The starting design is a 66-residue minibinder that lays its first and third helices along a helix of its target, a cytochrome c oxidase assembly factor Coa1 family protein from Undibacterium. Its N-terminal end and the loop before its third helix reach a neighboring target strand.

Target sequence: MHKRIVKWSLLIVVITLGTYFTGYFYSSTSEAFEVAKDFVFRSTIAQKELGEITEFKLAPFGYELESVGDQGSAEFECKIIGKARSGKVYITLKKKSSVWQVIHAKLEVDQFEFQLIEAHKKTKESSIGSRGAD

Starting binder: PPPSSFPARLFRIFFELILAVAAGEGEEYAERAYREMLAAGPSGPDVPKLRSLEIILRLMRAERNQ

Folding the sequences together gives this model.
Amino acid sequence: MHKRIVKWSLLIVVITLGTYFTGYFYSSTSEAFEVAKDFVFRSTIAQKELGEITEFKLAPFGYELESVGDQGSAEFECKIIGKARSGKVYITLKKKSSVWQVIHAKLEVDQFEFQLIEAHKKTKESSIGSRGAD
Amino acid sequence: PPPSSFPARLFRIFFELILAVAAGEGEEYAERAYREMLAAGPSGPDVPKLRSLEIILRLMRAERNQ
């Protein structure tokens, strides 16, 4: 019966799995991921909502990473576990002049969403009387 | 619209390749996919994806030429 089709299908599946694991480990050990991890571990919002963070893992299907020369972009979905609660974090990074920076980060806990980046990068002036908020 | 992450694109391409093999069009699909990916200028995890597709294409060409 379909011996040739079975042979090619098996070969393709094996190669696909190998490619997936290579891509996952590449992404999870990348500089972009380390920057993302450091940002989330330093986030006072994440610590407030989850407690002390004990685990931060890249989701199996939640990663995108591109790097061309001194520019690039990355998107990570990570499971995050704190002492109090667990959630997901969605992180977007850009590489400019060979330096990765987090440009967007959203924490999702239960049914609630929390932005981890202040809106300071907006070019609008802060309201009169505000300090450190803008 | 759902985001097109690297693993999702990886499994989609190789699933479609399996379907193409079943339809007798495996080499044609593999060659097209390889050329499109090469033209896009792969980086990061797309590099091992391109190499895997190249390996598969080379094996298919070798079998055809037997």

All structures and changes in binding here are computed predictions, unconfirmed by measurement. Each candidate is built on the best design so far and compared with it, and edits carry forward only where stated. Edited positions always belong to the binder.

## Candidate 1: L10H

L10, in the first helix, packs against target T16, T19 and Y20. For the binder carrying L10H, predicted association is disfavored relative to the starting design. Histidine moves over to target F61 and Y63, and binder S5 and F6 lose hydrogen bonds to the target backbone. A polar ring probably suits the original patch less well than leucine.

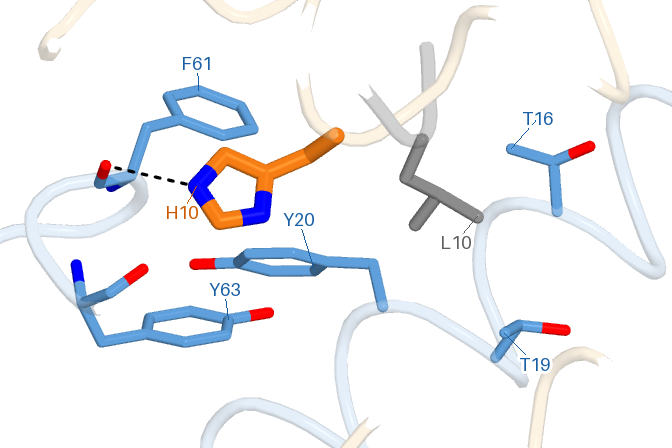
L10H with the old side chain in gray, the new in orange, and target T16, T19, Y20, F61 and Y63 in blue. These views use one predicted model apiece and draw its polar contacts as dashes; the text counts only contacts that most of the models share.

## Candidate 2: I56V

I56, in the third helix, rests on target I15. Modeled with I56V, binding appears essentially unaffected. Valine still reaches I15, so the missing methyl group seems dispensable.

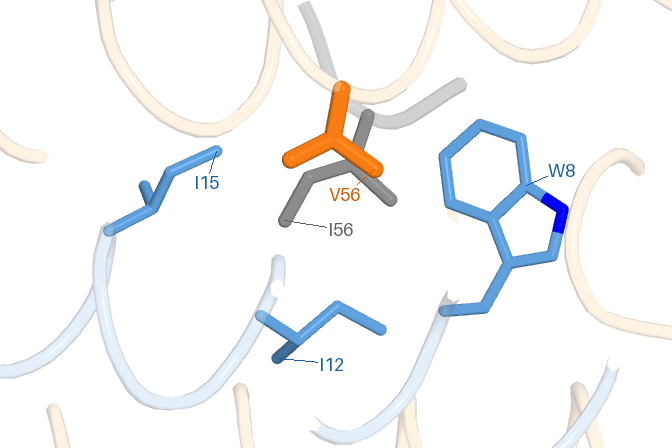
I56V with target W8, I12 and I15.

## Candidate 3: K49E

K49, also in the third helix, only grazes target T19. In silico, the K49E variant's affinity is on par with the best design so far. Glutamate finds no lasting contact, and binder S43 and P45 lose some of theirs. Charge here seems to matter little.

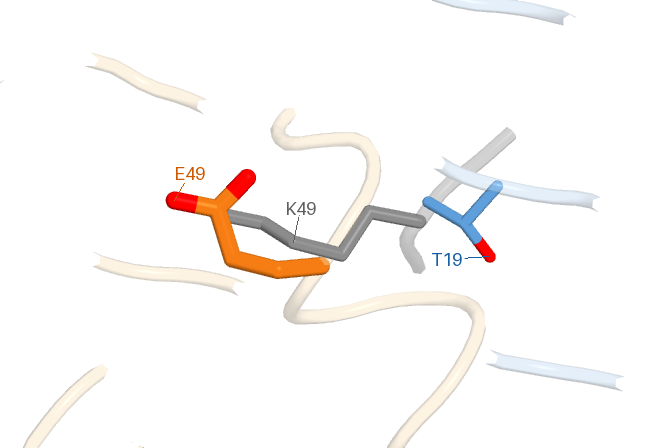
K49E beside target T19.

## Candidate 4: L17A

L17, in the first helix, packs on target I12. With L17A, predicted association is strongly disfavored, and no reliable bound arrangement emerges. Alanine probably leaves a gap in the hydrophobic packing.

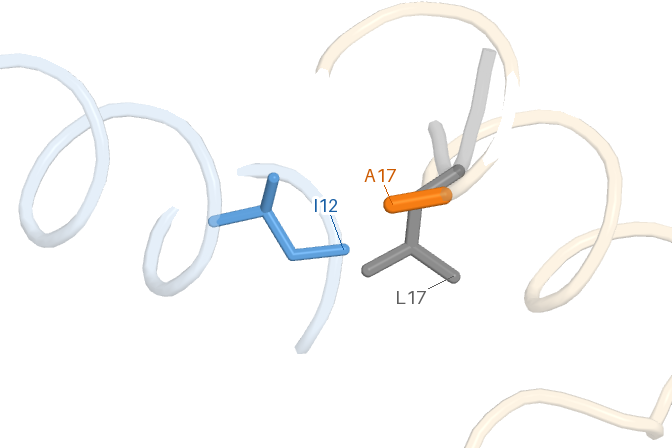
L17A beside target I12.

## Candidate 5: F11Y

F11, in the first helix, sits against target T16, Y20 and F61. The F11Y edit appears to impair modeled binding severely, leaving the binder's placement uncertain. The added hydroxyl may lack room or a hydrogen-bond partner in this largely nonpolar site.

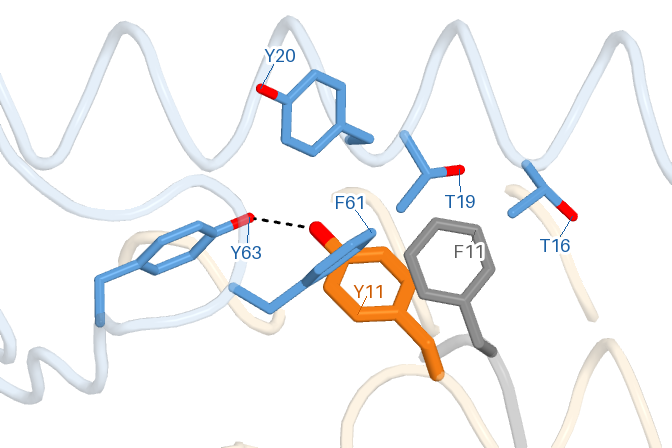
F11Y with target T16, T19, Y20, F61 and Y63.

## Candidate 6: K49R and E63Y

Both edits fall in the third helix. K49 brushes target T19, while E63 forms salt bridges with target R4 and K7 and both packs against and hydrogen-bonds to target W8. Computed affinity declines steeply, with no dependable complex. The lost negative charge is a plausible cause, but this pair cannot separate the edits.

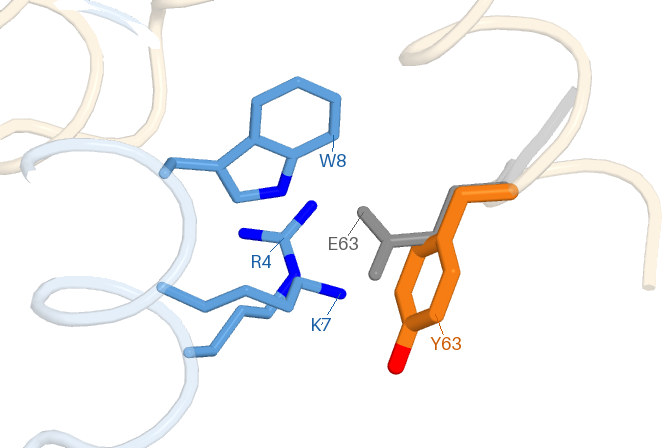
E63Y laid onto the earlier design's pose, with target R4, K7 and W8.

## Candidate 7: S5T

S5, in the N-terminal loop, hydrogen-bonds to the backbone of target F61. For the binder carrying S5T, predicted association is favored, and the edit carries forward. Threonine keeps a hydroxyl and adds a methyl group, but it only skims target F61 through E64 in this model, so the contacts do not explain the gain.

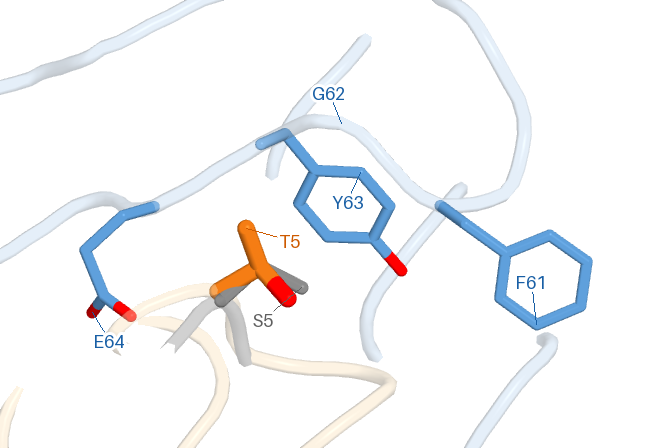
S5T with target F61, G62, Y63 and E64.

## Candidate 8: L17M and M60A

L17 packs on target I12, and M60, in the third helix, on target W8. Together, L17M and M60A appear to impair modeled binding greatly, and no convincing pose is found. Reshaping one hydrophobic contact while shortening another may loosen the fit, though either edit could be responsible.

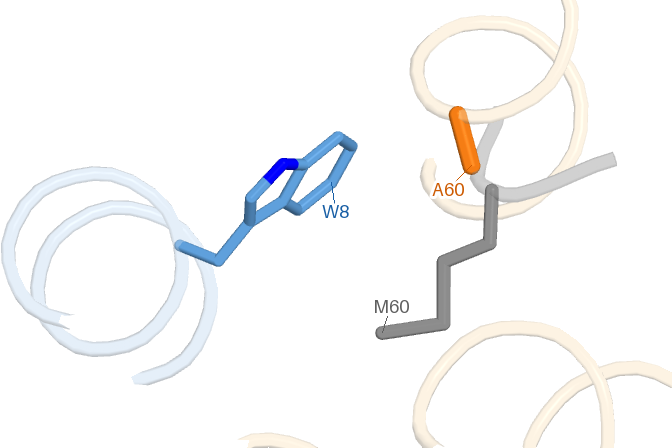
M60A beside target W8.

## Candidate 9: T5V and F14Y

T5 lies lightly along target F61 through E64, and F14, in the first helix, packs on target I12 and T16. In silico, affinity falls far below the best design so far, without a trustworthy pose. One edit removes a hydroxyl near the target backbone and the other adds one to a nonpolar contact; either might be costly.

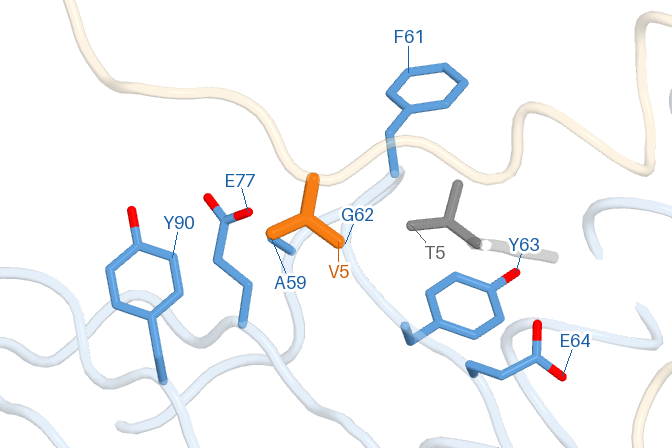
T5V laid onto the earlier design's pose, with nearby target residues including F61, G62, Y63 and E64.

## Candidate 10: I18R

I18, in the first helix, packs against target S9 and I12. With I18R, predicted association is heavily disfavored, and the binder has no clear placement. A long, charged side chain likely fits poorly against this uncharged stretch of helix.

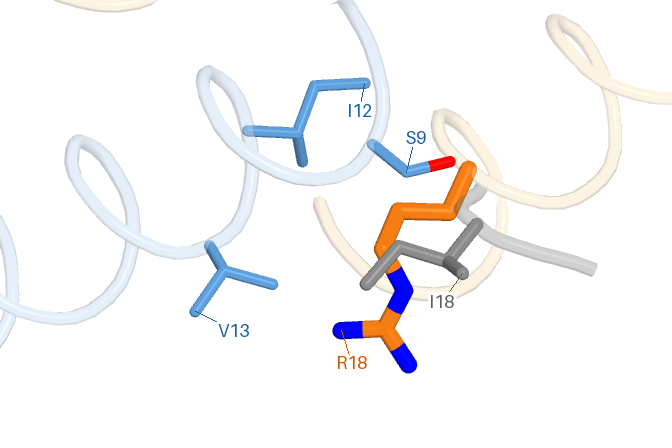
I18R with target S9, I12 and V13.

## Candidate 11: E63Y

E63, which engages target R4, K7 and W8, now changes alone. Modeled binding appears severely impaired, again without a reliable complex. This edit is therefore damaging even without K49R, probably because tyrosine cannot replace the salt bridges.

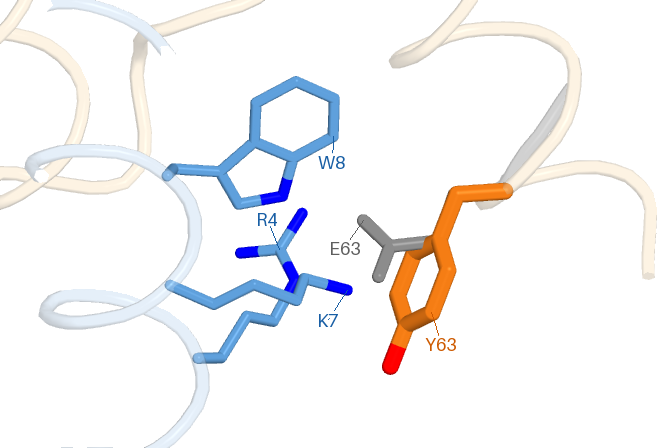
E63Y laid onto the earlier design's pose, near target R4, K7 and W8.

## Candidate 12: P48F

P48, early in the third helix, touches target T22. In silico, the P48F variant's affinity improves, and the edit is kept alongside S5T. Phenylalanine holds on to T22 and also reaches target G23 and Y26. Its ring likely covers surface left open by glycine's lack of a side chain.

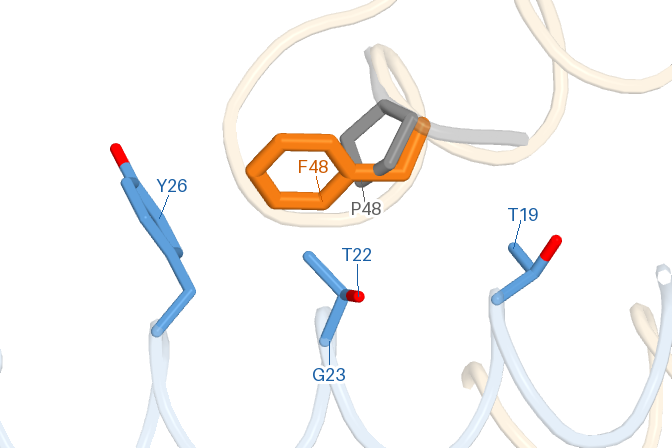
P48F with target T19, T22, G23 and Y26.

## Candidate 13: L10P and L59R

L10 packs on target T16, T19 and Y20, and L59, in the third helix, on target W8. For this pair, predicted association is strongly disfavored. Arginine still lies against W8, but proline makes no stable contact, and binder T5 and F6 lose hydrogen bonds to the target backbone. Proline may distort the first helix, although its effect is not isolated.

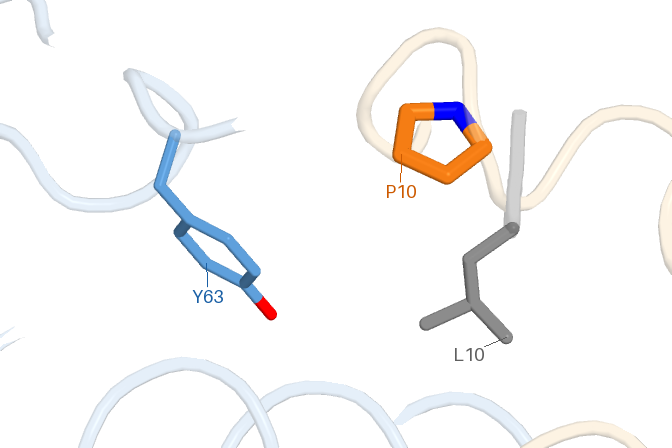
L10P near target Y63, with the old binder laid onto the new pose.

## Candidate 14: S4P and I13R

S4, in the N-terminal loop, just brushes target E64, and I13, in the first helix, has no consistent target contact. The two edits appear to enhance modeled binding, and both carry forward. Contacts are essentially unchanged and do not explain why. Proline might stiffen the loop, or arginine might suit an exposed position, but neither can be credited alone.

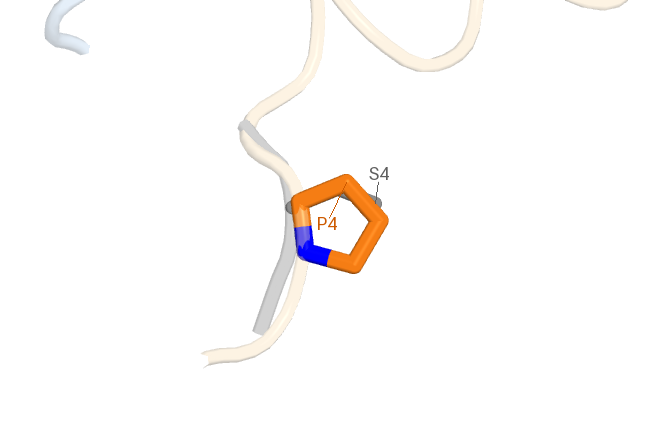
S4P, with no target residue close enough to be drawn.

## Candidate 15: L10E and I55K

L10 lies on target T16, T19 and Y20, whereas I55, in the third helix, makes no regular target contact. Computed affinity drops sharply, and no credible pose remains. Burying a charge at position 10 is the likelier problem, consistent with the histidine and proline variants, though I55K may contribute.

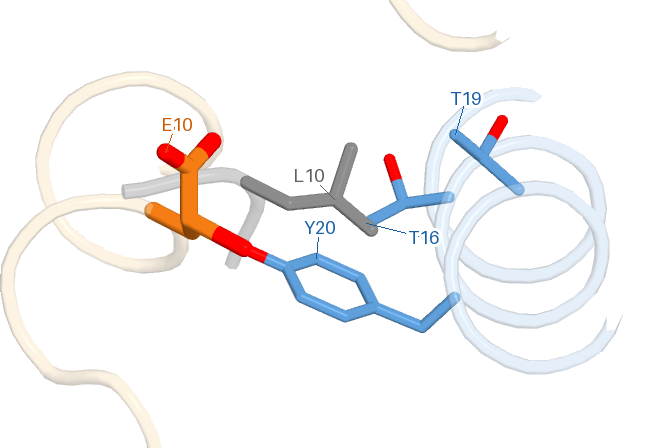
L10E with target T16, T19 and Y20.

## Candidate 16: T5V

In the best design so far, T5 hydrogen-bonds to the backbone of target F61 and packs on target Y63. With T5V alone, predicted association is strongly disfavored. Valine settles against target G62, Y63, E75 and E77, while binder F6 loses its hydrogen bonds to target Y63 and E64. Valine has nearly threonine's shape, so the hydroxyl, which serine shares, probably keeps this loop in place.

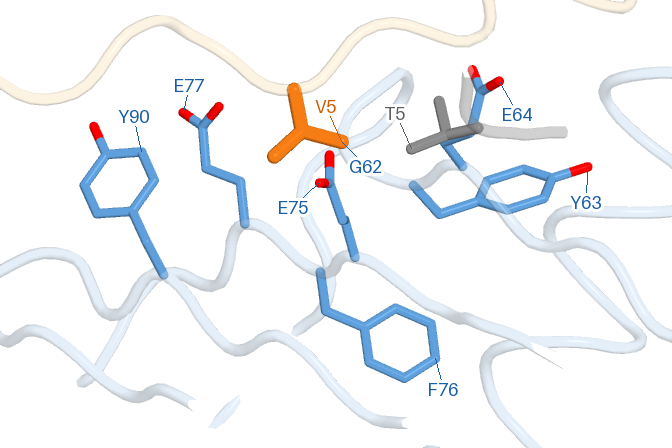
T5V with target residues including G62, Y63, E75 and E77, the old binder laid onto the new pose.

## Candidate 17: S52Y

S52, in the third helix, hydrogen-bonds to target T19. The S52Y edit appears to weaken modeled binding. Tyrosine packs on target I15 and T19, but the hydrogen bond disappears and binder F48 loses touch with target G23. The bulky ring may push the helices apart.

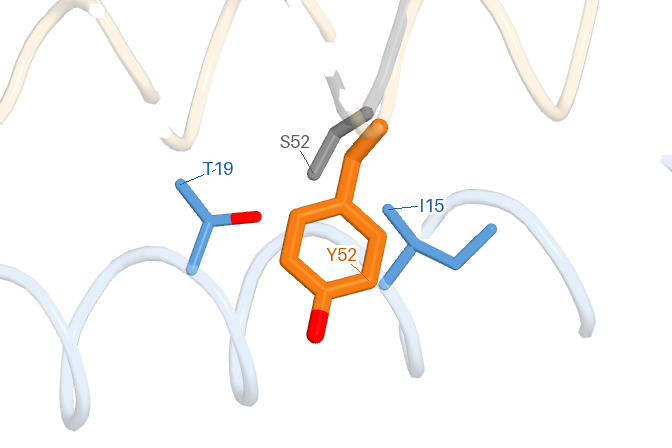
S52Y with target I15 and T19.

## Candidate 18: F11H and L59M

F11 now packs against target T16, L17, Y20 and F61, and L59 against target W8. In silico, affinity declines greatly, with no well-defined complex. As with tyrosine, a more polar ring at position 11 may be unsuitable, but a share for L59M cannot be excluded.

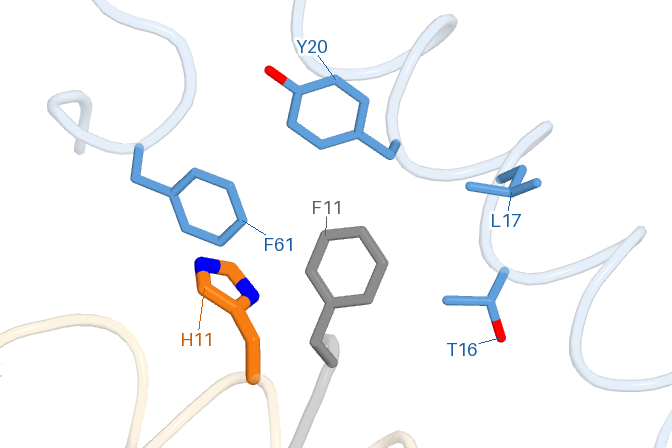
F11H laid onto the earlier design's pose, with target T16, L17, Y20 and F61.

## Candidate 19: P45A

P45, at the start of the third helix, nestles against target G23, Y26 and L65. For the binder carrying P45A, predicted association is strongly disfavored. Alanine hardly reaches those residues, binder S43 lets go of target S67, and binder F6 loses its backbone hydrogen bond to target Y63. Proline's ring probably both fills the site and steadies the preceding loop.

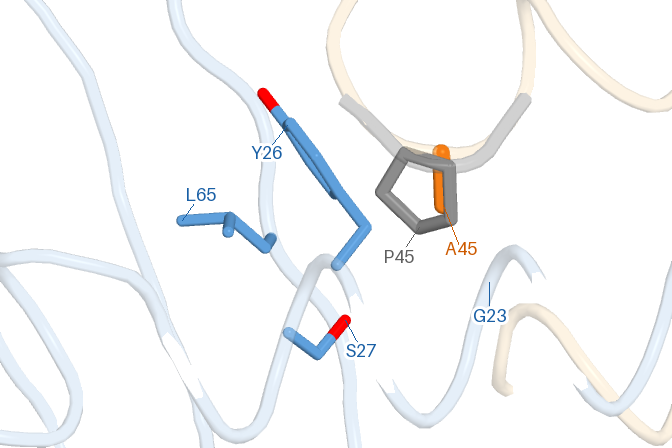
P45A with target G23, Y26, S27 and L65.

## What the target asks of a binder

The best design overall is candidate 14, which combines S4P, S5T, I13R and P48F. It is predicted to bind far better than the starting design, with a confidently modeled interface.

Final binder: PPPPTFPARLFRRFFELILAVAAGEGEEYAERAYREMLAAGPSGPDVFKLRSLEIILRLMRAERNQ

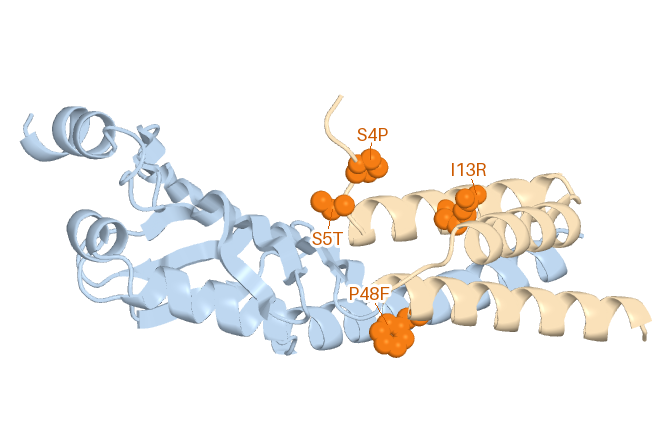
The final complex, with the target pale blue, the binder pale orange, and side chains that differ from the start as orange spheres.

The predictions favor a hydrophobic face along the target helix, supplied by binder L10, F11, L17 and I18, with F14 packed among them. Near target G23 and Y26, they favor proline at binder position 45 and phenylalanine at 48.

They also favor polar groups with specific partners: threonine at binder position 5 for the target F61 backbone, a small serine at 52 for target T19, and glutamate at 63 for target R4 and K7. Binder F6 pairs with the target strand through its backbone, a contact lost in several weaker candidates. There is some latitude at binder positions 49 and 56, which tolerate glutamate and valine respectively.

The changes to avoid, by these predictions, are adding polarity or charge to the hydrophobic face, shrinking binder L17 or P45 to alanine, crowding position 52, and removing the hydroxyl at 5 or the negative charge at 63.